Engineer: The target is a winged helix-turn-helix transcriptional regulator from the Terrabacteria group.

Target sequence: MNDEFFQALASPYRREIIRLLKQKSLNAGEIASHFTISKPSVSRHLEVLRQAELVTVERRGTQLIYSVNLTVLQEMGMELIELVSTKERVSNEP

Starting antibody Fv, numbered sequentially along each chain: VH: QVQLQESGPGLVKPSQTLSLTCSFSGFSLSTSPFTAGWIRQPSGKGLEWLAHINTKDKKDYNPSLKSRLTISKDTSKNQVSLKITSVTAADTAVYFCAHNEQQDSDKEYWGQGTLVTVSS VL: DIQMTQSTSSLSASVGDRVTITCRASQSIEDELNWYQQKPGKAVKLLIYYADDLQSGVPSRFSGSGSGTDYTLTISSLQQEDFATYFCQQSFDIPHTFGQGTKLEIK

Computed backbone of the complex, before any changes:
């Protein structure tokens, strides 16, 4: 779980896709319009995010509508916070 | 068919601003999604990516040159432009513009390039 | 910046030969790798995008392969018009860096 999450967020493009989808659900073309990379490249980034469950997809007619999966994102964010957190130190030592 | 034509000054003196324009035909910047950009090649050397701009005015610059670069578009004139400030001899190169359609197209087209020489 | 290395700067071959040109990235680029052809006095031409997808109008003797950090352009039967310089480029992260080029010369 942690490895797949970090791999999915290793791309600056995938992180920006997450930021866009937090504001509004979008189709692939609308997402691509926010980048200077090609639409096929954006579509491959979206598939990486979908496989990591960070986005969900819904078919509406001929279009695929993408939404962020905030629950998964928040759960992984809390794991990261725990990783770097300093444990409360017990002053009682032997 | 999509065609790109670079236009530039040919010769620029050091410390001046280099201005380049890319004119499009066979494609409308105002009606279709796109990415366009600039790449340069010093004589006998490799290619260096400079900047991209898309339909929504998203701009990406080569970080090593970002403080000197400005990319812009004028969709009413069907043009994309690049400015490079404070030029030196290191900016002498052939400058290419390139275009990629952002719809369902995987097609990319380049202009033939325009030589810019920075010399006193 | 992601460094793109083409280990061979020049390659001699004859018409009809099978030719391979290699490109290595300093980190994984997730197949966001393009191949370009450059001839003197001509516009640069995209051959392969996304590591292995052929651009419209490019002959089928050109193919791309590879993944992660290692990528290859193959010309299955070299033609007279294929003598040119070939560049790889990554588009995974900015700046979108190019390899230094491999010049394919007639033997």
């Amino acid at each position: 779980m942690n490895d797949e999450f970090f791999q999915a967020l290793a791309s600056p493009y995938r992180r920006e896709i997450i930021r866009l989808l937090k504001q509004k659900s979008l189709n692939a073309g609308e997402i691509a319009s926010h980048f200077t990379i090609s639409k096929p490249s954006v579509s491959r980034h979206l598939e990486v995010l979908r496989q990591a469950e960070l986005v969900t997809v819904e078919r509406r007619g001929t279009q695929l509508i993408y939404s962020v999966n905030l629950t998964v994102l928040q759960e992984m964010g809390m794991e990261l916070i725990e990783l770097v957190s300093t444990k409360e130190r017990v002053s009682n030592e032997p | 068919q999509v065609q790109l034509q670079e236009s530039g000054p040919g010769l620029v003196k050091p410390s001046q601003t280099l201005s380049l324009t890319c004119s499009f035909s066979g494609f409308s910047l105002s009606t279709s999604p796109f990415t366009a950009g600039w790449i340069r090649q010093p004589s006998g050397k490799g290619l260096e990516w400079l900047a991209h701009i898309n339909t929504k005015d998203k701009k990406d610059y080569n970080p090593s040159l970002k403080s000197r670069l400005t990319i812009s578009k004028d969709t009413s004139k069907n043009q994309v432009s690049l400015k490079i400030t404070s030029v030196t001899a290191a900016d002498t190169a052939v400058y290419f513009c390139a275009h990629n359609e952002q719809q369902d197209s995987d097609k990319e087209y380049w202009g033939q390039g325009t030589l810019v020489t920075v010399s006193s | 910046d992601i460094q793109m290395t083409q280990s061979t700067s020049s390659l001699s071959a004859s018409v009809g030969d099978r030719v391979t040109i290699t490109c290595r990235a300093s980190q994984s680029i997730e197949d966001e790798l393009n191949w370009y052809q450059q001839k003197p006095g001509k516009a640069v031409k995209l051959l392969i995008y996304y590591a292995d997808d052929l651009q419209s109008g490019v002959p089928s003797r050109f193919s791309g392969s590879g993944s992660g950090t290692d990528y290859t352009l193959t010309i299955s039967s070299l033609q007279q018009e294929d003598f040119a310089t070939y560049f790889c480029q990554q588009s995974f992260d900015i700046p979108h860096t190019f390899g230094q080029g491999t010049k394919l010369e007639i033997k």

Analyst: Every structure and outcome here is a model's prediction, untested by experiment.

Engineer: Should the first round, VH N54T with VL F92Y, be considered a gain of binding?

Analyst: No, it is predicted to lose heavily. VH N54 hydrogen-bonds to the backbone of target S33 and F35, and VL F92 rests against target S11. The variant cannot be placed reliably, so contacts cannot show which substitution hurts.

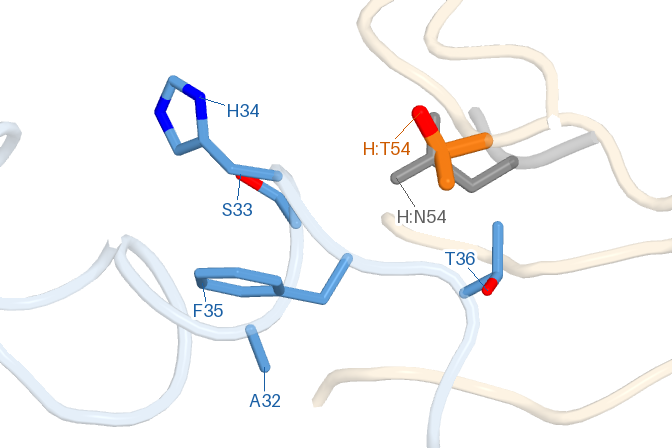
VH N54T near target S33 and F35, with the old side chain gray, the new one orange and target residues blue. Only one of the repeated predictions is pictured each time, with dashes for its possible hydrogen bonds; some don't hold up in repeat predictions, and the text doesn't count them.

Engineer: Is VL I94Y predicted to bind more strongly than the start?

Analyst: Yes, and it becomes the running best. Isoleucine only grazes target Y13, whereas tyrosine packs against it, probably because the larger ring offers more surface to its aromatic neighbor.

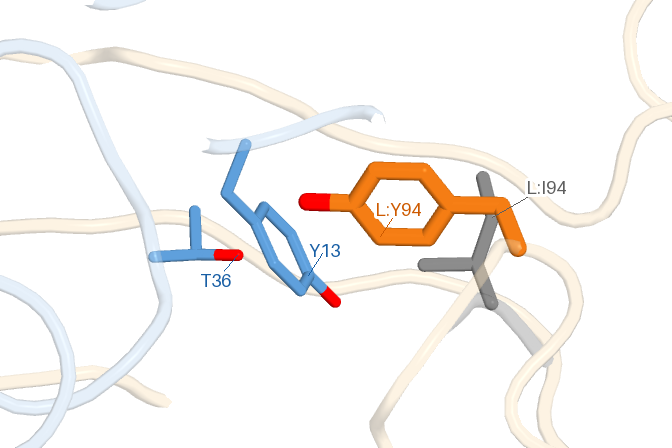
VL I94Y near target Y13 and T36.

Engineer: On that design, is VH T35I with VL Y94L predicted to strengthen or weaken binding?

Analyst: Neither; predicted binding stays about the same. VH I35 trades a hydrogen bond to the target T36 backbone for added packing on target I37, while VL L94 scarcely reaches target Y13. A gain and a loss may cancel.

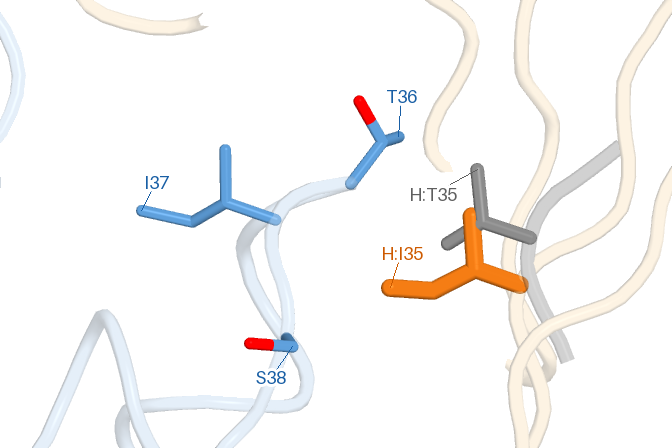
VH T35I near target T36 and I37.

Engineer: Does VH N54L with VL E30L strengthen or weaken the complex?

Analyst: It greatly weakens the modelled complex, leaving no reliable placement. Leucine side chains cannot reproduce VH N54's hydrogen bonds to the target backbone or VL E30's salt bridge to target R14. Either loss could matter.

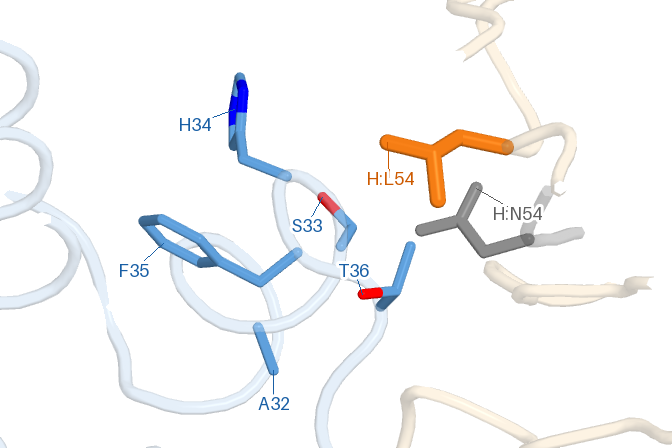
VH N54L near target S33, F35 and T36.

Engineer: Is VL Y94L alone a gain-of-binding variant?

Analyst: No, it loses predicted binding. Packing on target Y13 fades, and hydrogen bonds from VL S91 to target Y13 and VH Q102 to target F35 disappear. This suggests VH T35I was compensating in the third round.

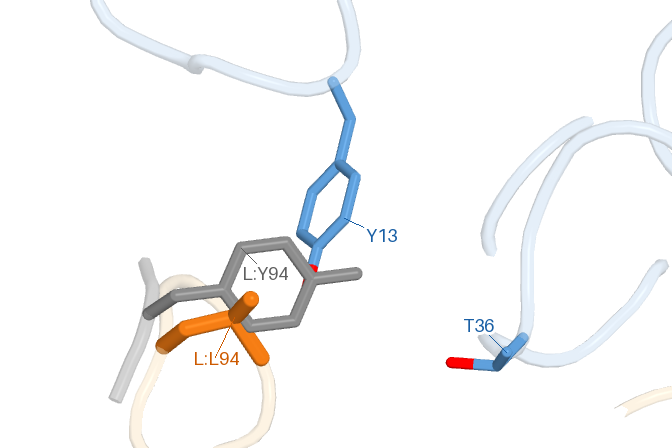
VL Y94L near target Y13 and T36.

Engineer: Is VH T55Y with VH D104T predicted to bind more strongly?

Analyst: Yes, it appears to, and both join the running best. Neither old residue held a steady contact. Now VH Y55 lies against target S33, VH T104 brushes target S38 and P40, and VH S105 hydrogen-bonds to target S38. Either substitution could supply the benefit.

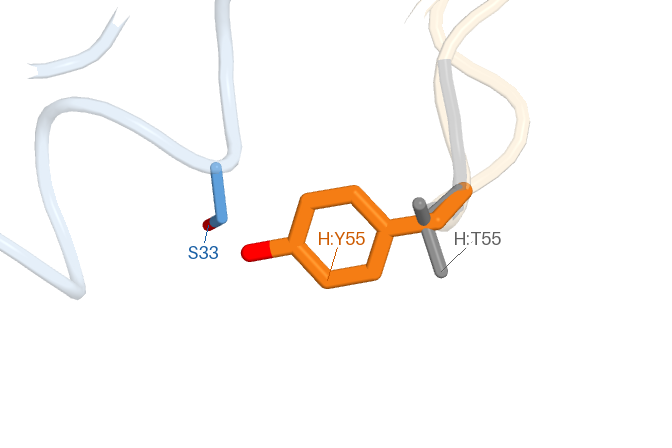
VH T55Y near target S33.

Engineer: Is VH T35I with VL S91T expected to strengthen or weaken binding?

Analyst: It is predicted to strengthen it, and both carry forward. VH I35 again packs against target T36 and I37, while VL T91 keeps the backbone hydrogen bond to target Y13. VH H52 and VH Q103 gain bonds to the target backbone, though VH S105 loses its bond. Matching isoleucine to nonpolar target I37 plausibly helps, as the earlier comparison suggested.

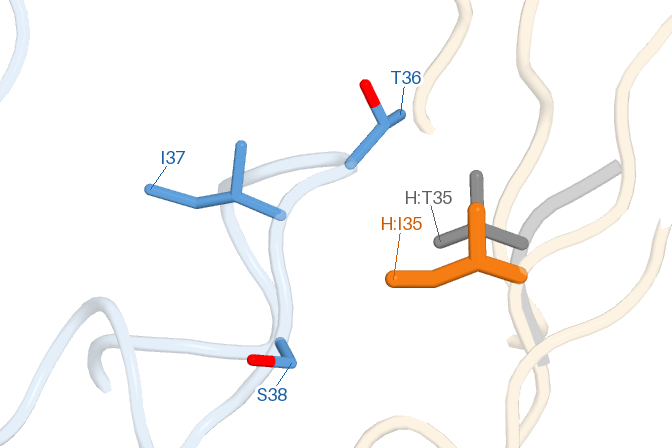
VH T35I near target T36, I37 and S38.

Engineer: Does VH K58S with VH N100L strengthen or weaken that complex?

Analyst: Neither, in the model. Serine replaces lysine's packing along target H34 to T36 with a hydrogen bond to the target S33 backbone, and leucine loses a faint contact with target S38. VH Q102 drops three hydrogen bonds while VH D106 gains one, so contacts do not readily explain the tie.

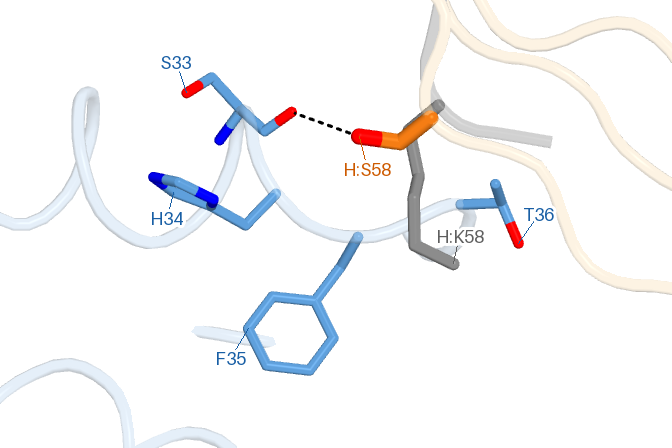
VH K58S near target S33 to T36.

Engineer: Does VH Q102Y with VL E32P count as a gain?

Analyst: No, predicted binding falls. Tyrosine packs against target A32 and K39 but forfeits the glutamine amide's bonds to the backbone of target A32, F35 and I37. Proline loses the hydrogen bond to target H45. Either polar loss could be responsible.

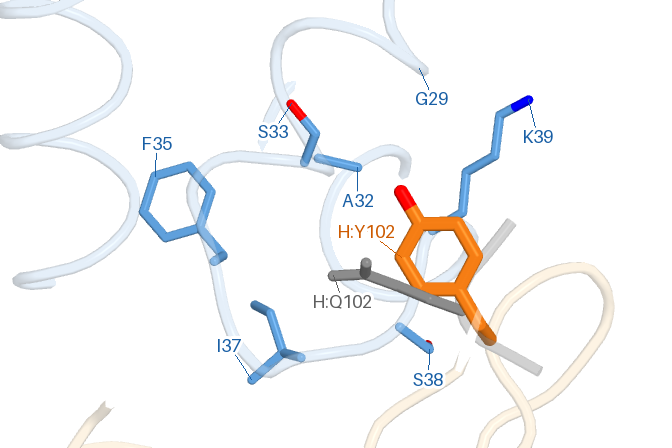
VH Q102Y near target A32, F35, I37 and K39.

Engineer: Is VH N100Q with VH Q103Y predicted to bind more strongly?

Analyst: No, it appears comparable. VH position 100 still only skims target S38. VH Y103 preserves the bond to the target G29 backbone and adds packing on target K39, perhaps offset by packing lost at target S38 and P40.

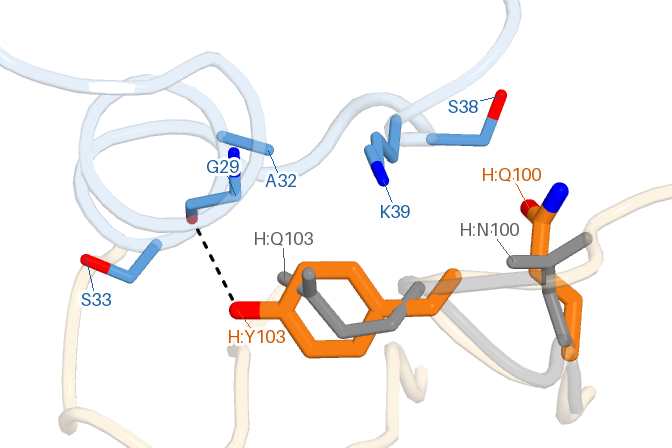
VH Q103Y and VH N100Q near target G29, S38 and K39.

Engineer: Should VL E32Y with VL D93G strengthen or weaken binding?

Analyst: Neither; computed binding holds about level. Tyrosine keeps a hydrogen bond to target H45 and spreads over target S41, R44 and H45. Glycine gives up packing on target P12, and VL T91 loses its bond to target Y13, possibly cancelling any benefit.

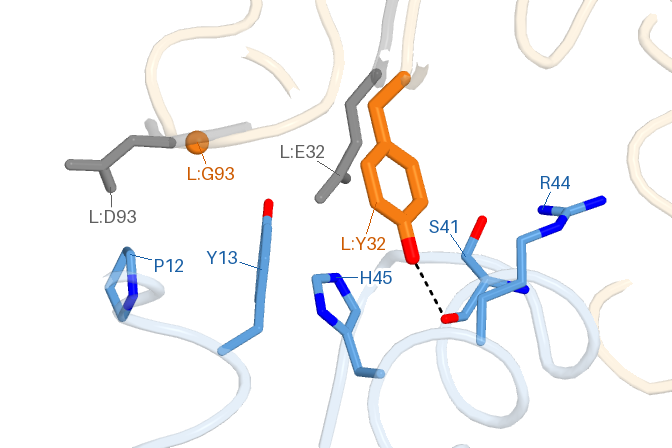
VL E32Y and VL D93G near target P12, S41, R44 and H45.

Engineer: Does VL D93N with VL Y94M strengthen or weaken the complex?

Analyst: It is predicted to do neither. Asparagine still lies against target P12, and methionine against target Y13, though tyrosine's hydrogen bond to target T36 is gone. Since isoleucine and leucine fell short of target Y13, reach may matter more than aromaticity.

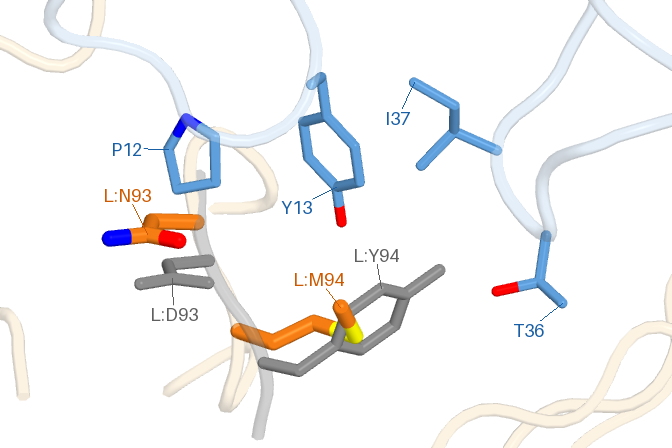
VL Y94M and VL D93N near target P12, Y13 and T36.

Engineer: Should VH S105F with VL E30R be considered a gain?

Analyst: No, the predicted loss is large. Phenylalanine packs against target S38 and P40, where VH D106 loses its hold. Arginine contacts target V48 instead of forming a salt bridge with target R14. Reversing the charge is a plausible cause, but it is not isolated.

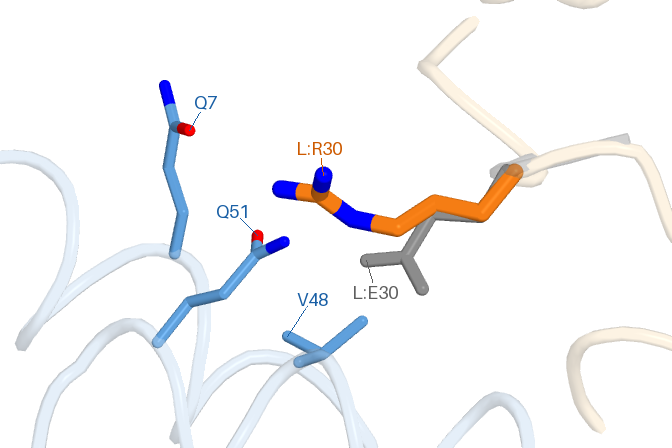
VL E30R near target Q7, V48 and Q51, with the old binder overlaid on the new pose.

Engineer: Is VH H52S with VL E30S predicted to bind more strongly?

Analyst: No, it is predicted to bind far more weakly. VH S52 still touches target T36 but loses the bond to its backbone, and VL S30 lacks the salt bridge to target R14. Every replacement of VL E30 has fared badly, which implicates that bridge, although each came with another substitution.

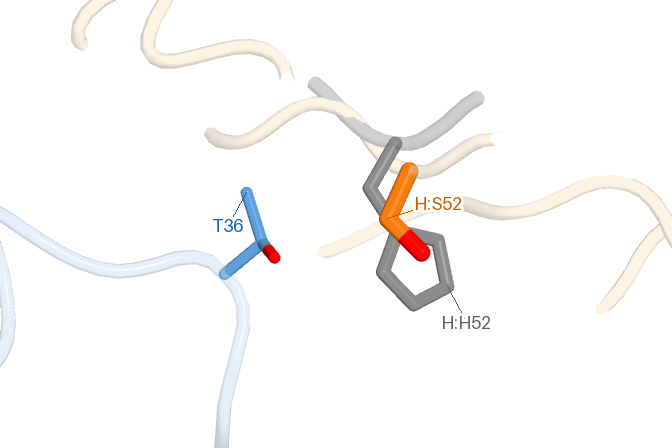
VH H52S near target T36.

Engineer: Is VH D60L with VL F92W predicted to strengthen or weaken binding?

Analyst: Neither; the prediction is about the same. Leucine exchanges a hydrogen bond for packing at target T36, while tryptophan covers target A10 as well as S11 and P12. Both sites seem to accept these alternatives, at least together.

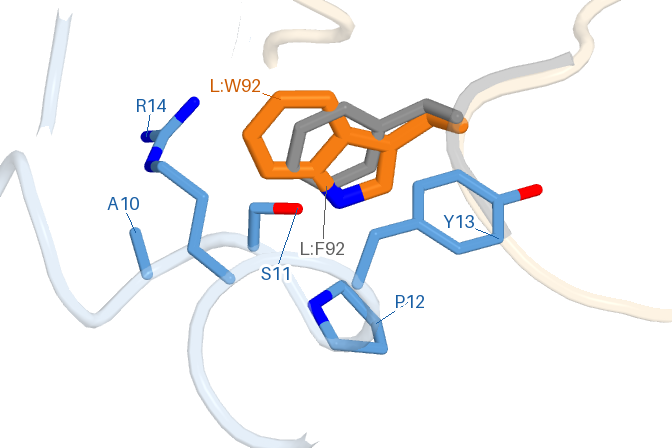
VL F92W near target A10, S11 and P12.

Engineer: Does VH N100R with VH D106Q strengthen or weaken the complex?

Analyst: Neither, as modelled. Arginine remains at the fringe of target S38. Glutamine loses aspartate's contacts with target S38, P40 and R44, including a salt bridge. VH S105 regains its bond to target S38, but that hardly explains why so many losses are tolerated.

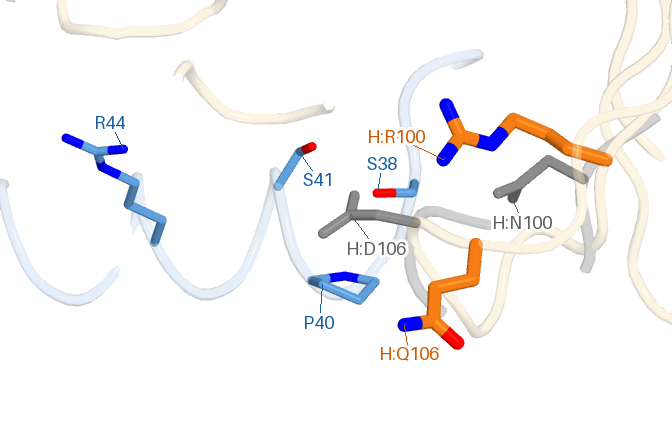
VH D106Q and VH N100R near target S38, P40 and R44.

Engineer: Is VH S105R with VL E32Y a gain-of-binding variant?

Analyst: No, it loses predicted binding. Tyrosine again covers target S41, R44 and H45, but arginine finds no stable partner and VH D106 loses its contacts. VL E32Y was tolerated in another pairing, so the added positive charge near target K39 and R44 is suspect, though unproven.

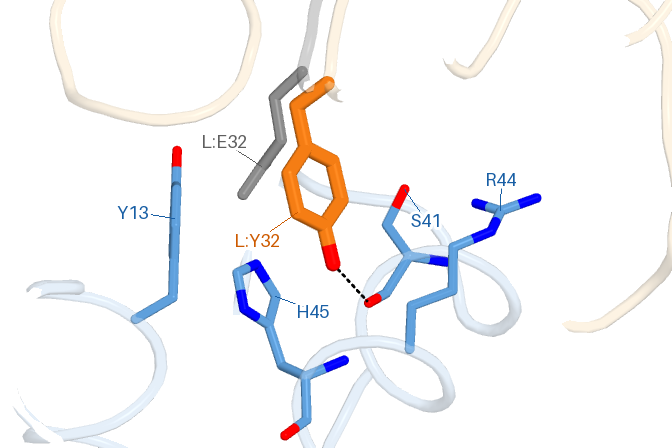
VL E32Y near target S41, R44 and H45.

Engineer: Which design ranks best overall?

Analyst: The seventh-round design, predicted to bind far better than the start, with a confidently modelled interface. It carries VH T35I, T55Y and D104T, plus VL S91T and I94Y.

Its sequence: VH: QVQLQESGPGLVKPSQTLSLTCSFSGFSLSTSPFIAGWIRQPSGKGLEWLAHINYKDKKDYNPSLKSRLTISKDTSKNQVSLKITSVTAADTAVYFCAHNEQQTSDKEYWGQGTLVTVSS VL: DIQMTQSTSSLSASVGDRVTITCRASQSIEDELNWYQQKPGKAVKLLIYYADDLQSGVPSRFSGSGSGTDYTLTISSLQQEDFATYFCQQTFDYPHTFGQGTKLEIK

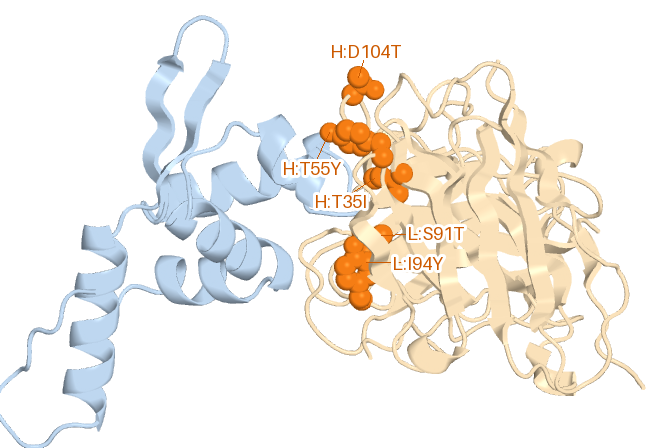
The final complex, with the target pale blue, the binder pale orange and side chains that differ from the start as orange spheres.

Engineer: What does this target want from a binder?

Analyst: The predictions favor polar side chains that hydrogen-bond to the target backbone from A32 to I37, as VH H52, N54 and Q102 do. Beside them, they favor packing from nonpolar VH I35 on target T36 and I37, and possibly from aromatic VH Y55 on target S33.

On VL, they favor a side chain at position 94 that reaches target Y13, with tyrosine the best supported. They also favor keeping acidic VL E30 opposite target R14, a ring at VL 92 over target S11 and P12, and a hydrogen-bonding residue at VL 32 for target H45.

The paired substitutions argue, less directly, against removing those polar contacts or putting bulky residues at VH 105. Extra packing often brings no predicted gain when existing hydrogen bonds or salt bridges are lost along with it.